Designing a minibinder against a DUF1735 domain-containing protein

The surface covered by this binder consisted of a loop rich in serine and leucine and the strand that follows it, where two phenylalanines lie among backbone groups available for hydrogen bonding. It belongs to a DUF1735 domain-containing protein from the Bacteroidota/Chlorobiota group.

Target sequence, possibly a single domain of the protein: MKKLLLLTAIVFISTVACKKIDELTQFEMEYNESVVIPSSSGLNLPFNLFTPEVESNSESAFAVNDTRKDLIEEIQLIELELTVSSPSNSDFSFLKSIDVYISAEGLSERRIAWGDNIPENKSSIQLETTDADLQEFIKKDEFKLRLNTITDEAMSSDHTIDVHSVFFVDAEILGQ

Starting binder, a helical design of 64 residues: QSLQERLEEMLREVKENEPEAYEAFQRQYQEIDPEGREEFIRRFLALMEFNRRQYEEYYRREAQ

Predicted starting complex, target first:
């Protein structure tokens, strides 16, 4: 009796243990877009800039990382960096504040980043980011960013701003 | 159409849809010396027309 009970317990334990091996994959998804702040700004008034629609390429990114859409646990924005790429030798001294919103088909818009204490004399700045799970937006084929912007310094020309975003993905690995 | 007429039309729209921008325009306009007011109006109209075009291009595409 003890030997039969031991054999049954060993087989049961082995099958349960195998299911626990394939738990997590973690990776980053990066996007780069540009917007233009018009030289007519600088009035200390809010205005909006929209990125082009961004292809998420999420299905490919998930597959390369051994996961899929229904195995995503969380996607967080961990970095949103703005860089003045034009004119040469420009900085963010003109920028008073910025709020960044994400939108996608069928979803309510959501704020994901902000800046309201902008360092002077920097050509590249990091925005504060929210802790929100953004997986529903990243899972869409496309998304857009809206930059609600206030500028308070006269500018002699349009400024091109590069927007670099990094999303951290926490997912389960595809099962066997 | 005169500059003043363009301003009045834009301010009606901005007051309804962008109340923060409306209030900021009114505060700043009162502080500007009279000789600078025409240029301020022209810049305001350019910026608000840019803002309108951003929204119209984006959201009207979705309606089709």
């Amino acid at each position: 009796m003890k030997k039969l009970l031991l054999l049954t317990a060993i087989v049961f334990i082995s099958t349960v243990a195998c299911k626990k091996i394939d738990e997590l994959t973690q990776f980053e998804m990066e996007y780069n877009e540009s917007v233009v702040i018009p030289s007519s700004s600088g009035l200390n008034l809010p205005f909006n800039l929209f990125t082009p629609e961004v292809e998420s390429n999420s299905e490919s990114a998930f597959a390369v990382n051994d996961t899929r859409k229904d195995l995503i646990e969380e996607i967080q924005l961990i970095e949103l960096e703005l860089t003045v790429s034009s004119p040469s030798n420009s900085d963010f001294s003109f920028l008073k504040s910025i709020d960044v919103y994400i939108s996608a088909e069928g979803l309510s818009e959501r704020r994901i980043a902000w800046g309201d204490n902008i360092p002077e004399n920097k050509s590249s700045i990091q925005l504060e980011t929210t802790d929100a799970d953004l997986q529903e937006f990243i899972k869409k084929d496309e998304f857009k960013l809206r930059l609600n912007t206030i500028t308070d310094e006269a500018m002699s020309s349009d400024h091109t701003i590069d927007v670099h975003s990094v999303f951290f993905v926490d997912a389960e690995i595809l099962g066997q | 159409q005169s500059l003043q007429e363009r301003l009045e039309e834009m301010l009606r729209e901005v007051k309804e849809n962008e109340p923060e921008a409306y209030e900021a325009f009114q505060r700043q306009y009162q502080e500007i010396d009279p000789e600078g007011r025409e240029e301020f109006i022209r810049r305001f109209l350019a910026l608000m027309e840019f803002n309108r075009r951003q929204y119209e291009e984006y959201y009207r595409r979705e309606a089709q």

At the start, the binder's second helix and the early part of its third met the target loop from S41 to P46. The rest of the third helix followed the target strand from F47 to F50 and reached target K144. All structures and outcomes here were predicted by computer, and none was tested experimentally. A script chose the swaps and made each variant from the best design so far, called the template.

1. The first variant combined A21M, F44R and Y59L. Binder A21 had rested on target P46 and binder F44 on target L45, while Y59 had no lasting contact. The calculation strongly disfavored it and found no reliable placement for the binder. Putting a charge against a leucine may have been costly, though the swaps were not tested separately.

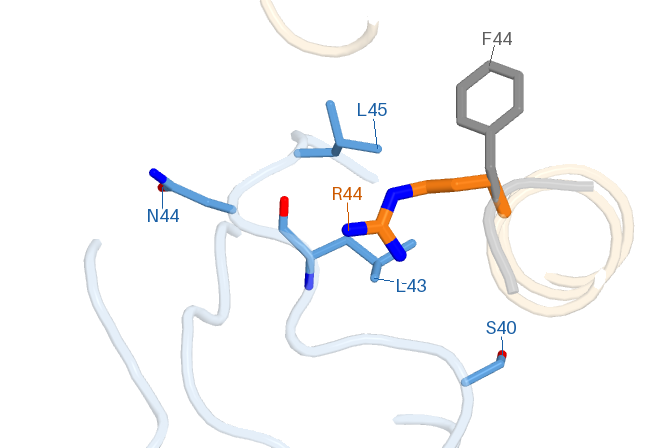
F44R laid onto the template's pose near target L43, N44 and L45, with the old side chain gray, the new one orange and target residues blue. In every panel, a dashed line is a polar contact in that particular model; the text goes by what most predictions agree on, which may be fewer bonds.

2. Next came E20A, L47Y and Y59N. Binder L47 had sat against target S41 and F47, E20 had grazed target P46, and Y59 lay outside the interface. This was a far poorer predicted binder, with an uncertain position on the target. Tyrosine may have been too bulky for the leucine's place between loop and strand.

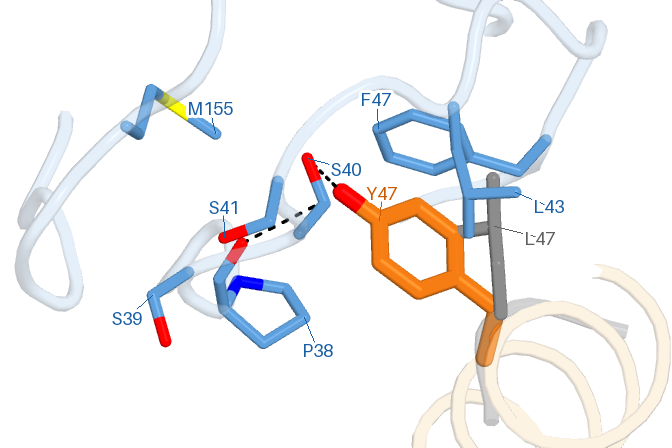
L47Y among target residues including S41, L43 and F47.

3. F40L, M48L and Y55N all fell on the third helix. Binder F40 had leaned on target L43, and M48 had brushed target P46. Binder Y55 had lain against target N48 and F50, hydrogen bonding to the former. The variant was heavily disfavored. No dependable complex emerged, perhaps because aromatic rings were removed at both the loop and the strand.

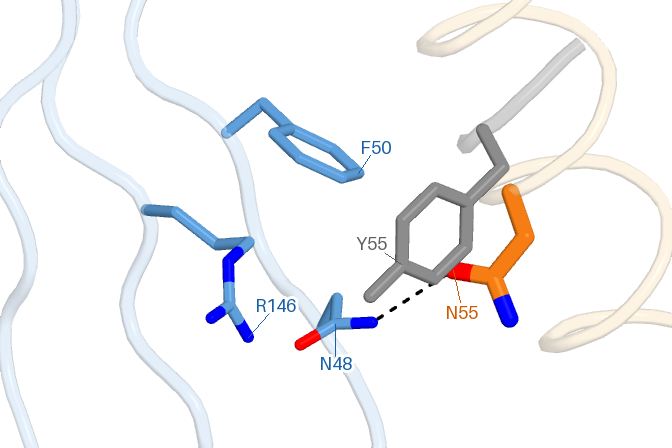
Y55N beside target N48, F50 and R146.

4. This variant carried A24L, F25L and N51H. Binder A24 had touched target L45, as had F25 faintly, and binder N51 had hydrogen bonded to the backbone and side chain of target N48. Predicted binding was much poorer, and the new contacts could not be trusted. Crowding at target L45 or disturbed hydrogen bonding to the strand could have been responsible.

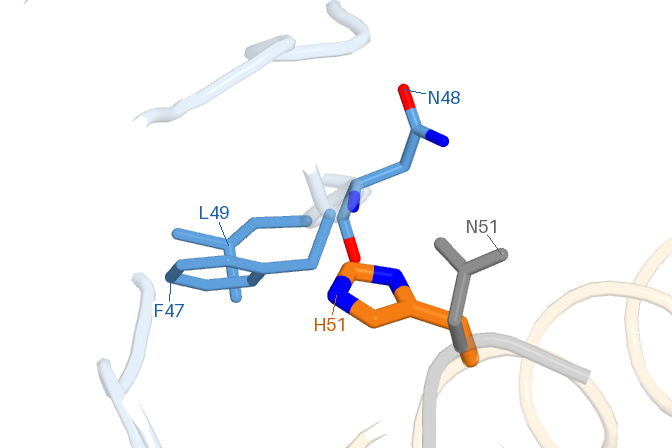
N51H laid onto the template's pose, with target F47, N48 and L49.

5. A21S, Q28R and R43E changed residues facing the target loop. Binder A21 had touched target P46, and Q28 had hydrogen bonded to the backbone of target L43. Binder R43 had bonded to the backbone of target S41 while lying against target L43. The calculation disfavored the variant and left its placement unresolved. One possible cause is that glutamate cannot donate a hydrogen bond as arginine does.

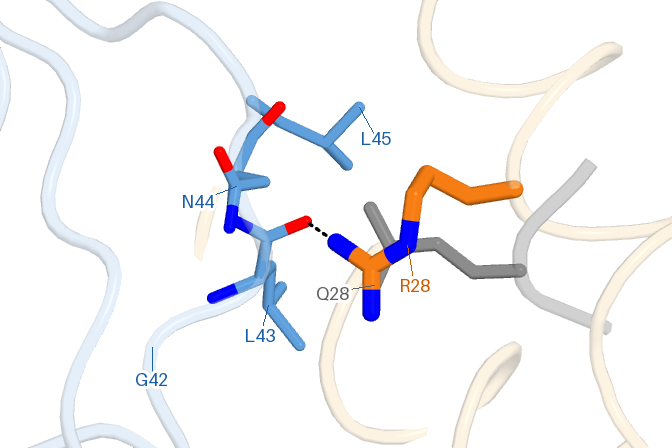
Q28R next to target G42, L43, N44 and L45.

6. F40Y alone added a hydroxyl to the binder ring that rested on target L43. The result was a better predicted binder, and it became the template. Y40 kept the same packing, so the contacts at that position did not explain the gain, although tyrosine plausibly suits a spot where a leucine lies beside exposed backbone.

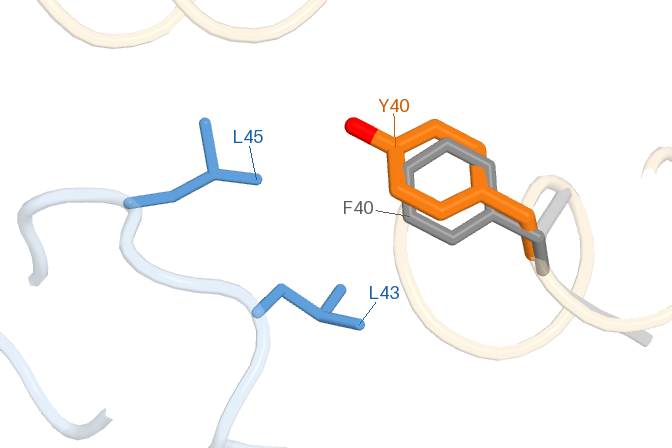
F40Y with target L43 and L45.

7. A46Q, L47E and N51Q were made on the Y40 template. Binder A46 had skimmed target S40, L47 had pressed on target S41 and F47, and N51 had touched target F47 and hydrogen bonded to target N48. The combination was strongly disfavored, with no credible pose. A carboxylate in the leucine's largely nonpolar site is a likely cause.

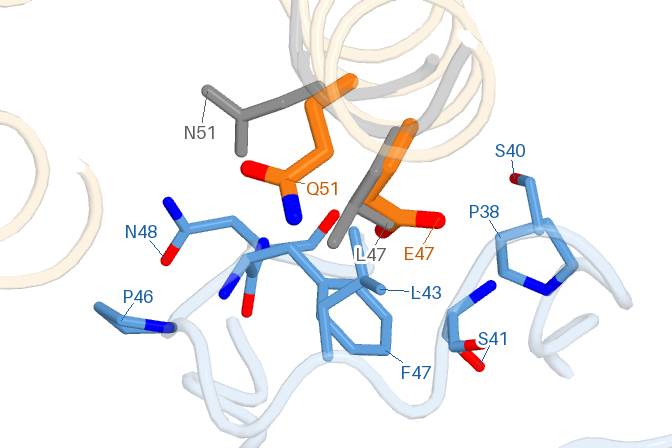
L47E and N51Q laid onto the template's pose, near target S41, L43, F47 and N48.

8. Q28Y, N51Q and Y58H spanned the interface. Binder Q28 had bonded to the backbone of target L43 and N44 and touched target L45. Binder N51 had engaged target F47 and N48, and Y58 had lain against target F50 and K144. The calculation favored this variant, and all three swaps were carried forward. Y28 now rested on target N44 and hydrogen bonded to target K96, Q51 kept the bond to the target N48 backbone, and H58 added a hydrogen bond to target K144 while preserving the old packing. Target L43 also gained a backbone bond from binder Y40 and contact with binder L47, though some packing along the strand was lost. A closer hold on the loop may have helped, but no single swap can take the credit.

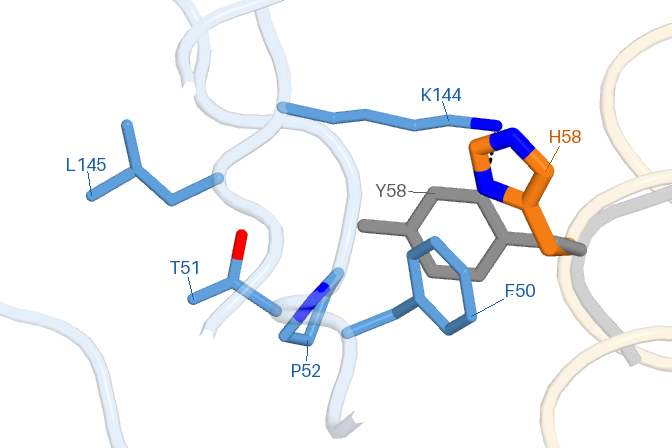
Y58H with target F50, P52 and K144.

9. E18F, Q26R and Q30P lay away from the main interface. E18, in a binder loop, had only grazed target N48, and the two glutamines on the second helix had no consistent partner. Predicted binding improved, making this the new template. None of the new residues held a target contact. Binder Y55 regained its packing on target N48 and binder A21 left target P46, but these shifts offer no clear explanation.

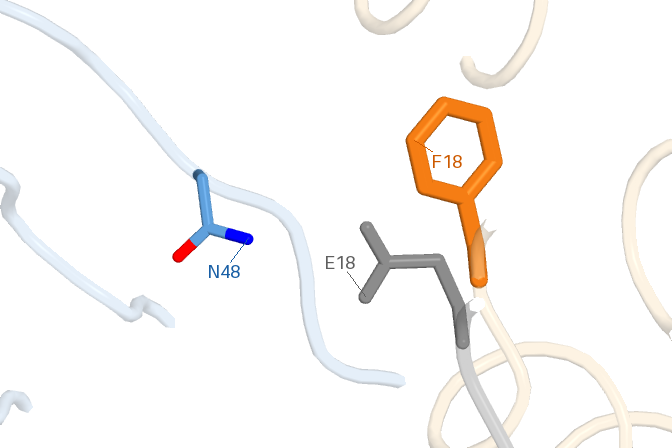
E18F and target N48.

10. V14T altered a residue of the binder's first helix that had no regular contact with the target. The calculation was essentially indifferent, and the template kept valine. Threonine made no steady contact either, which probably explains why this similarly shaped side chain mattered little.

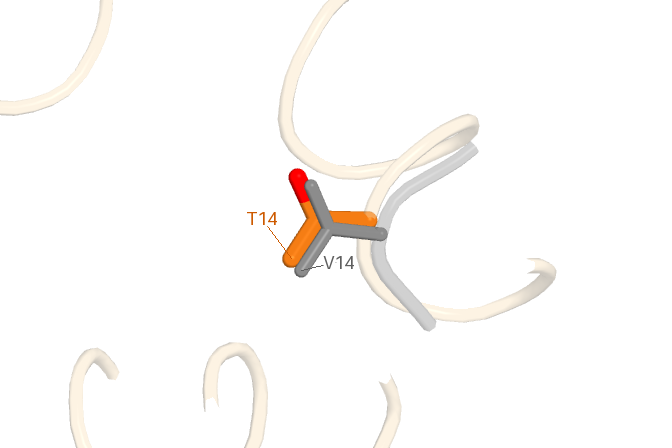
V14T, with no target residue near enough to draw.

11. R60G removed a side chain late in the binder's third helix that had not engaged the target. Predicted binding stayed about level, so the swap was not kept. Glycine also remained outside the interface, and any cost to the helix was not apparent.

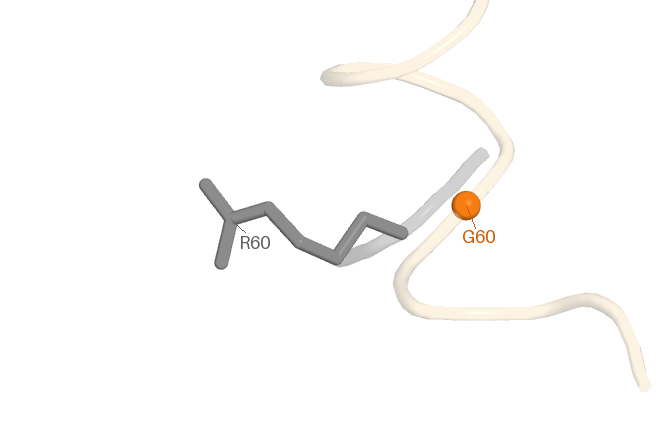
R60G, with no target residue within drawing range.

12. E20K, L47H and E62Q came together. Binder E20 had brushed target P46 and N148, L47 had nestled against target S41, L43 and F47, and E62 had formed a salt bridge with target K144. This was a much poorer predicted binder. H47 hydrogen bonded to the backbone of target G42 and P46 and touched target G42, L45 and F47, but left S41 and L43. The salt bridge disappeared, as did binder Q54's bond to the target F50 backbone. The new bonds apparently could not make up for the losses.

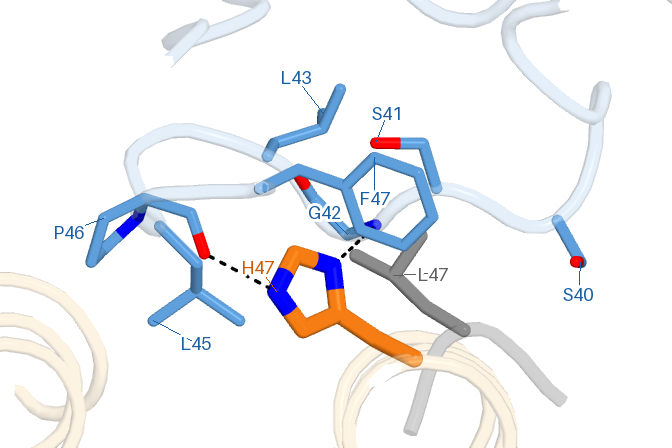
L47H amid the target stretch that includes G42, L43, P46 and F47.

13. R43K, L47V and R61A each shortened a binder side chain. R43 had held the target S41 backbone and touched target L43, L47 had contacted target S41, L43 and F47, and R61 had just reached target P52. The calculation disfavored the variant by a wide margin. K43 kept the packing but lost the hydrogen bond, V47 traded target S41 for S40, and binder E62 lost its salt bridge. Releasing target S41 may have loosened the fit.

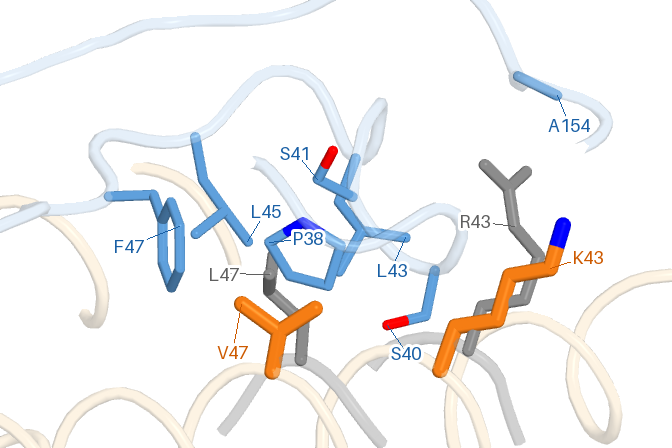
L47V and R43K near target S40, S41, L43 and F47.

14. R43W by itself replaced the binder arginine that bonded to the target S41 backbone and lay on target L43. It gave a poorer predicted binder. Tryptophan spread over target S39, S40, S41 and L43, and binder E20 gained contacts with target P46 and N148, but the backbone bond was gone. That bond seems to have been worth more than broader packing.

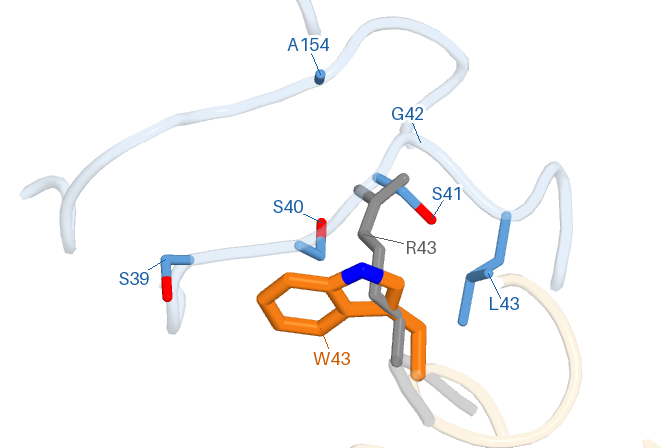
R43W alongside target S39, S40, S41 and L43.

15. E20K, Y40K and L47H were combined. Binder E20 had lightly touched target P46 and N148, Y40 had both packed against target L43 and bonded to its backbone, and L47 had met target S41, L43 and F47. The variant was sharply disfavored and could not be placed with confidence. Polar replacements for two neighbors of target L43 probably deprived it of nonpolar cover.

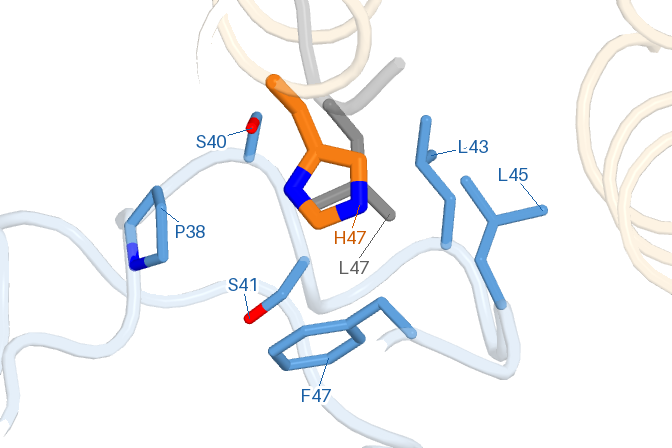
L47H with target S41, L43, L45 and F47.

16. This variant brought L47I, Q54R and E62D. Binder L47 had fitted against target S41, L43 and F47, Q54 had lain on target F50 and bonded to its backbone, and E62 had paired with target K144. Predicted binding fell steeply, and no trustworthy pose remained. Isoleucine's different branching, arginine's bulk or aspartate's shorter reach could each have contributed.

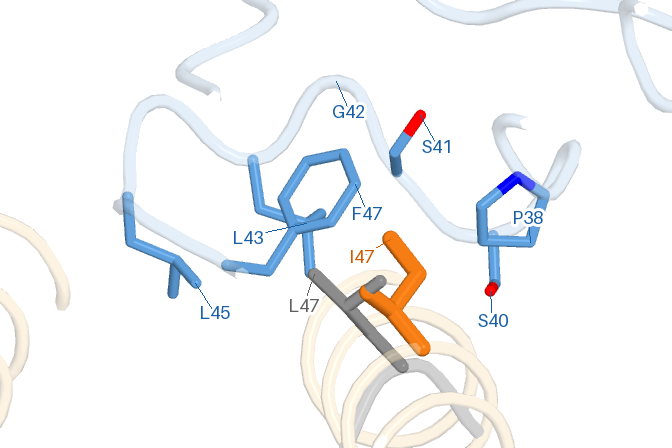
L47I laid onto the template's pose, near target S41, L43 and F47.

The best design was variant 9, which carried E18F, Q26R, Q28Y, Q30P, F40Y, N51Q and Y58H. It was a far better predicted binder than the start, with a confidently modelled interface.

Final sequence: QSLQERLEEMLREVKENFPEAYEAFRRYYPEIDPEGREEYIRRFLALMEFQRRQYEEHYRREAQ

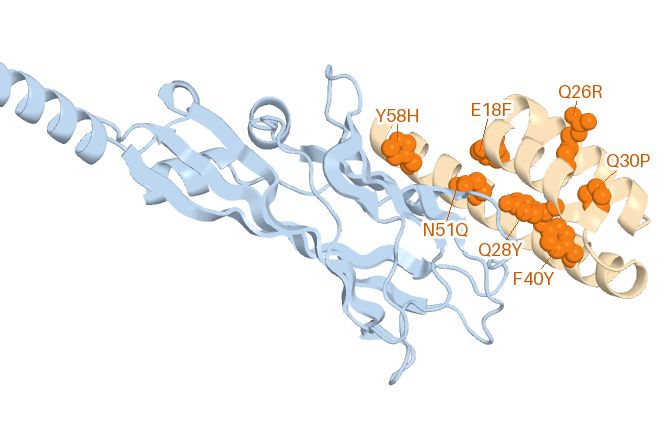
The final complex, with the target pale blue, the binder pale orange and side chains that differ from the start as orange spheres.

At the target loop, the predictions favored nonpolar packing combined with hydrogen bonds to the backbone. Binder Y40 and R43 supplied both, and single swaps supported tyrosine over phenylalanine at 40 and arginine over tryptophan at 43. Small A24 and aromatic F44 on the binder covered target L45, while Y28 rested on target N44. Binder L47 linked the loop to target F47. Every variant that replaced it, whether with Y, E, H, V or I, was strongly disfavored, although each included other swaps.

Along the strand, the favored design used binder Q51 and Q54 to bond to the backbone of target N48 and F50. Binder F50 covered target P38 and L49, the rings of binder Y55 and H58 lay on target F50, and binder H58 and E62 gave target K144 a hydrogen bond and an opposite charge. Binder positions 14 and 60 tolerated the swaps tried. Overall, the predictions favored keeping leucine at binder position 47 and the aromatic rings facing the target, and avoiding swaps that put charge in place of nonpolar packing or give up the bond to the target S41 backbone.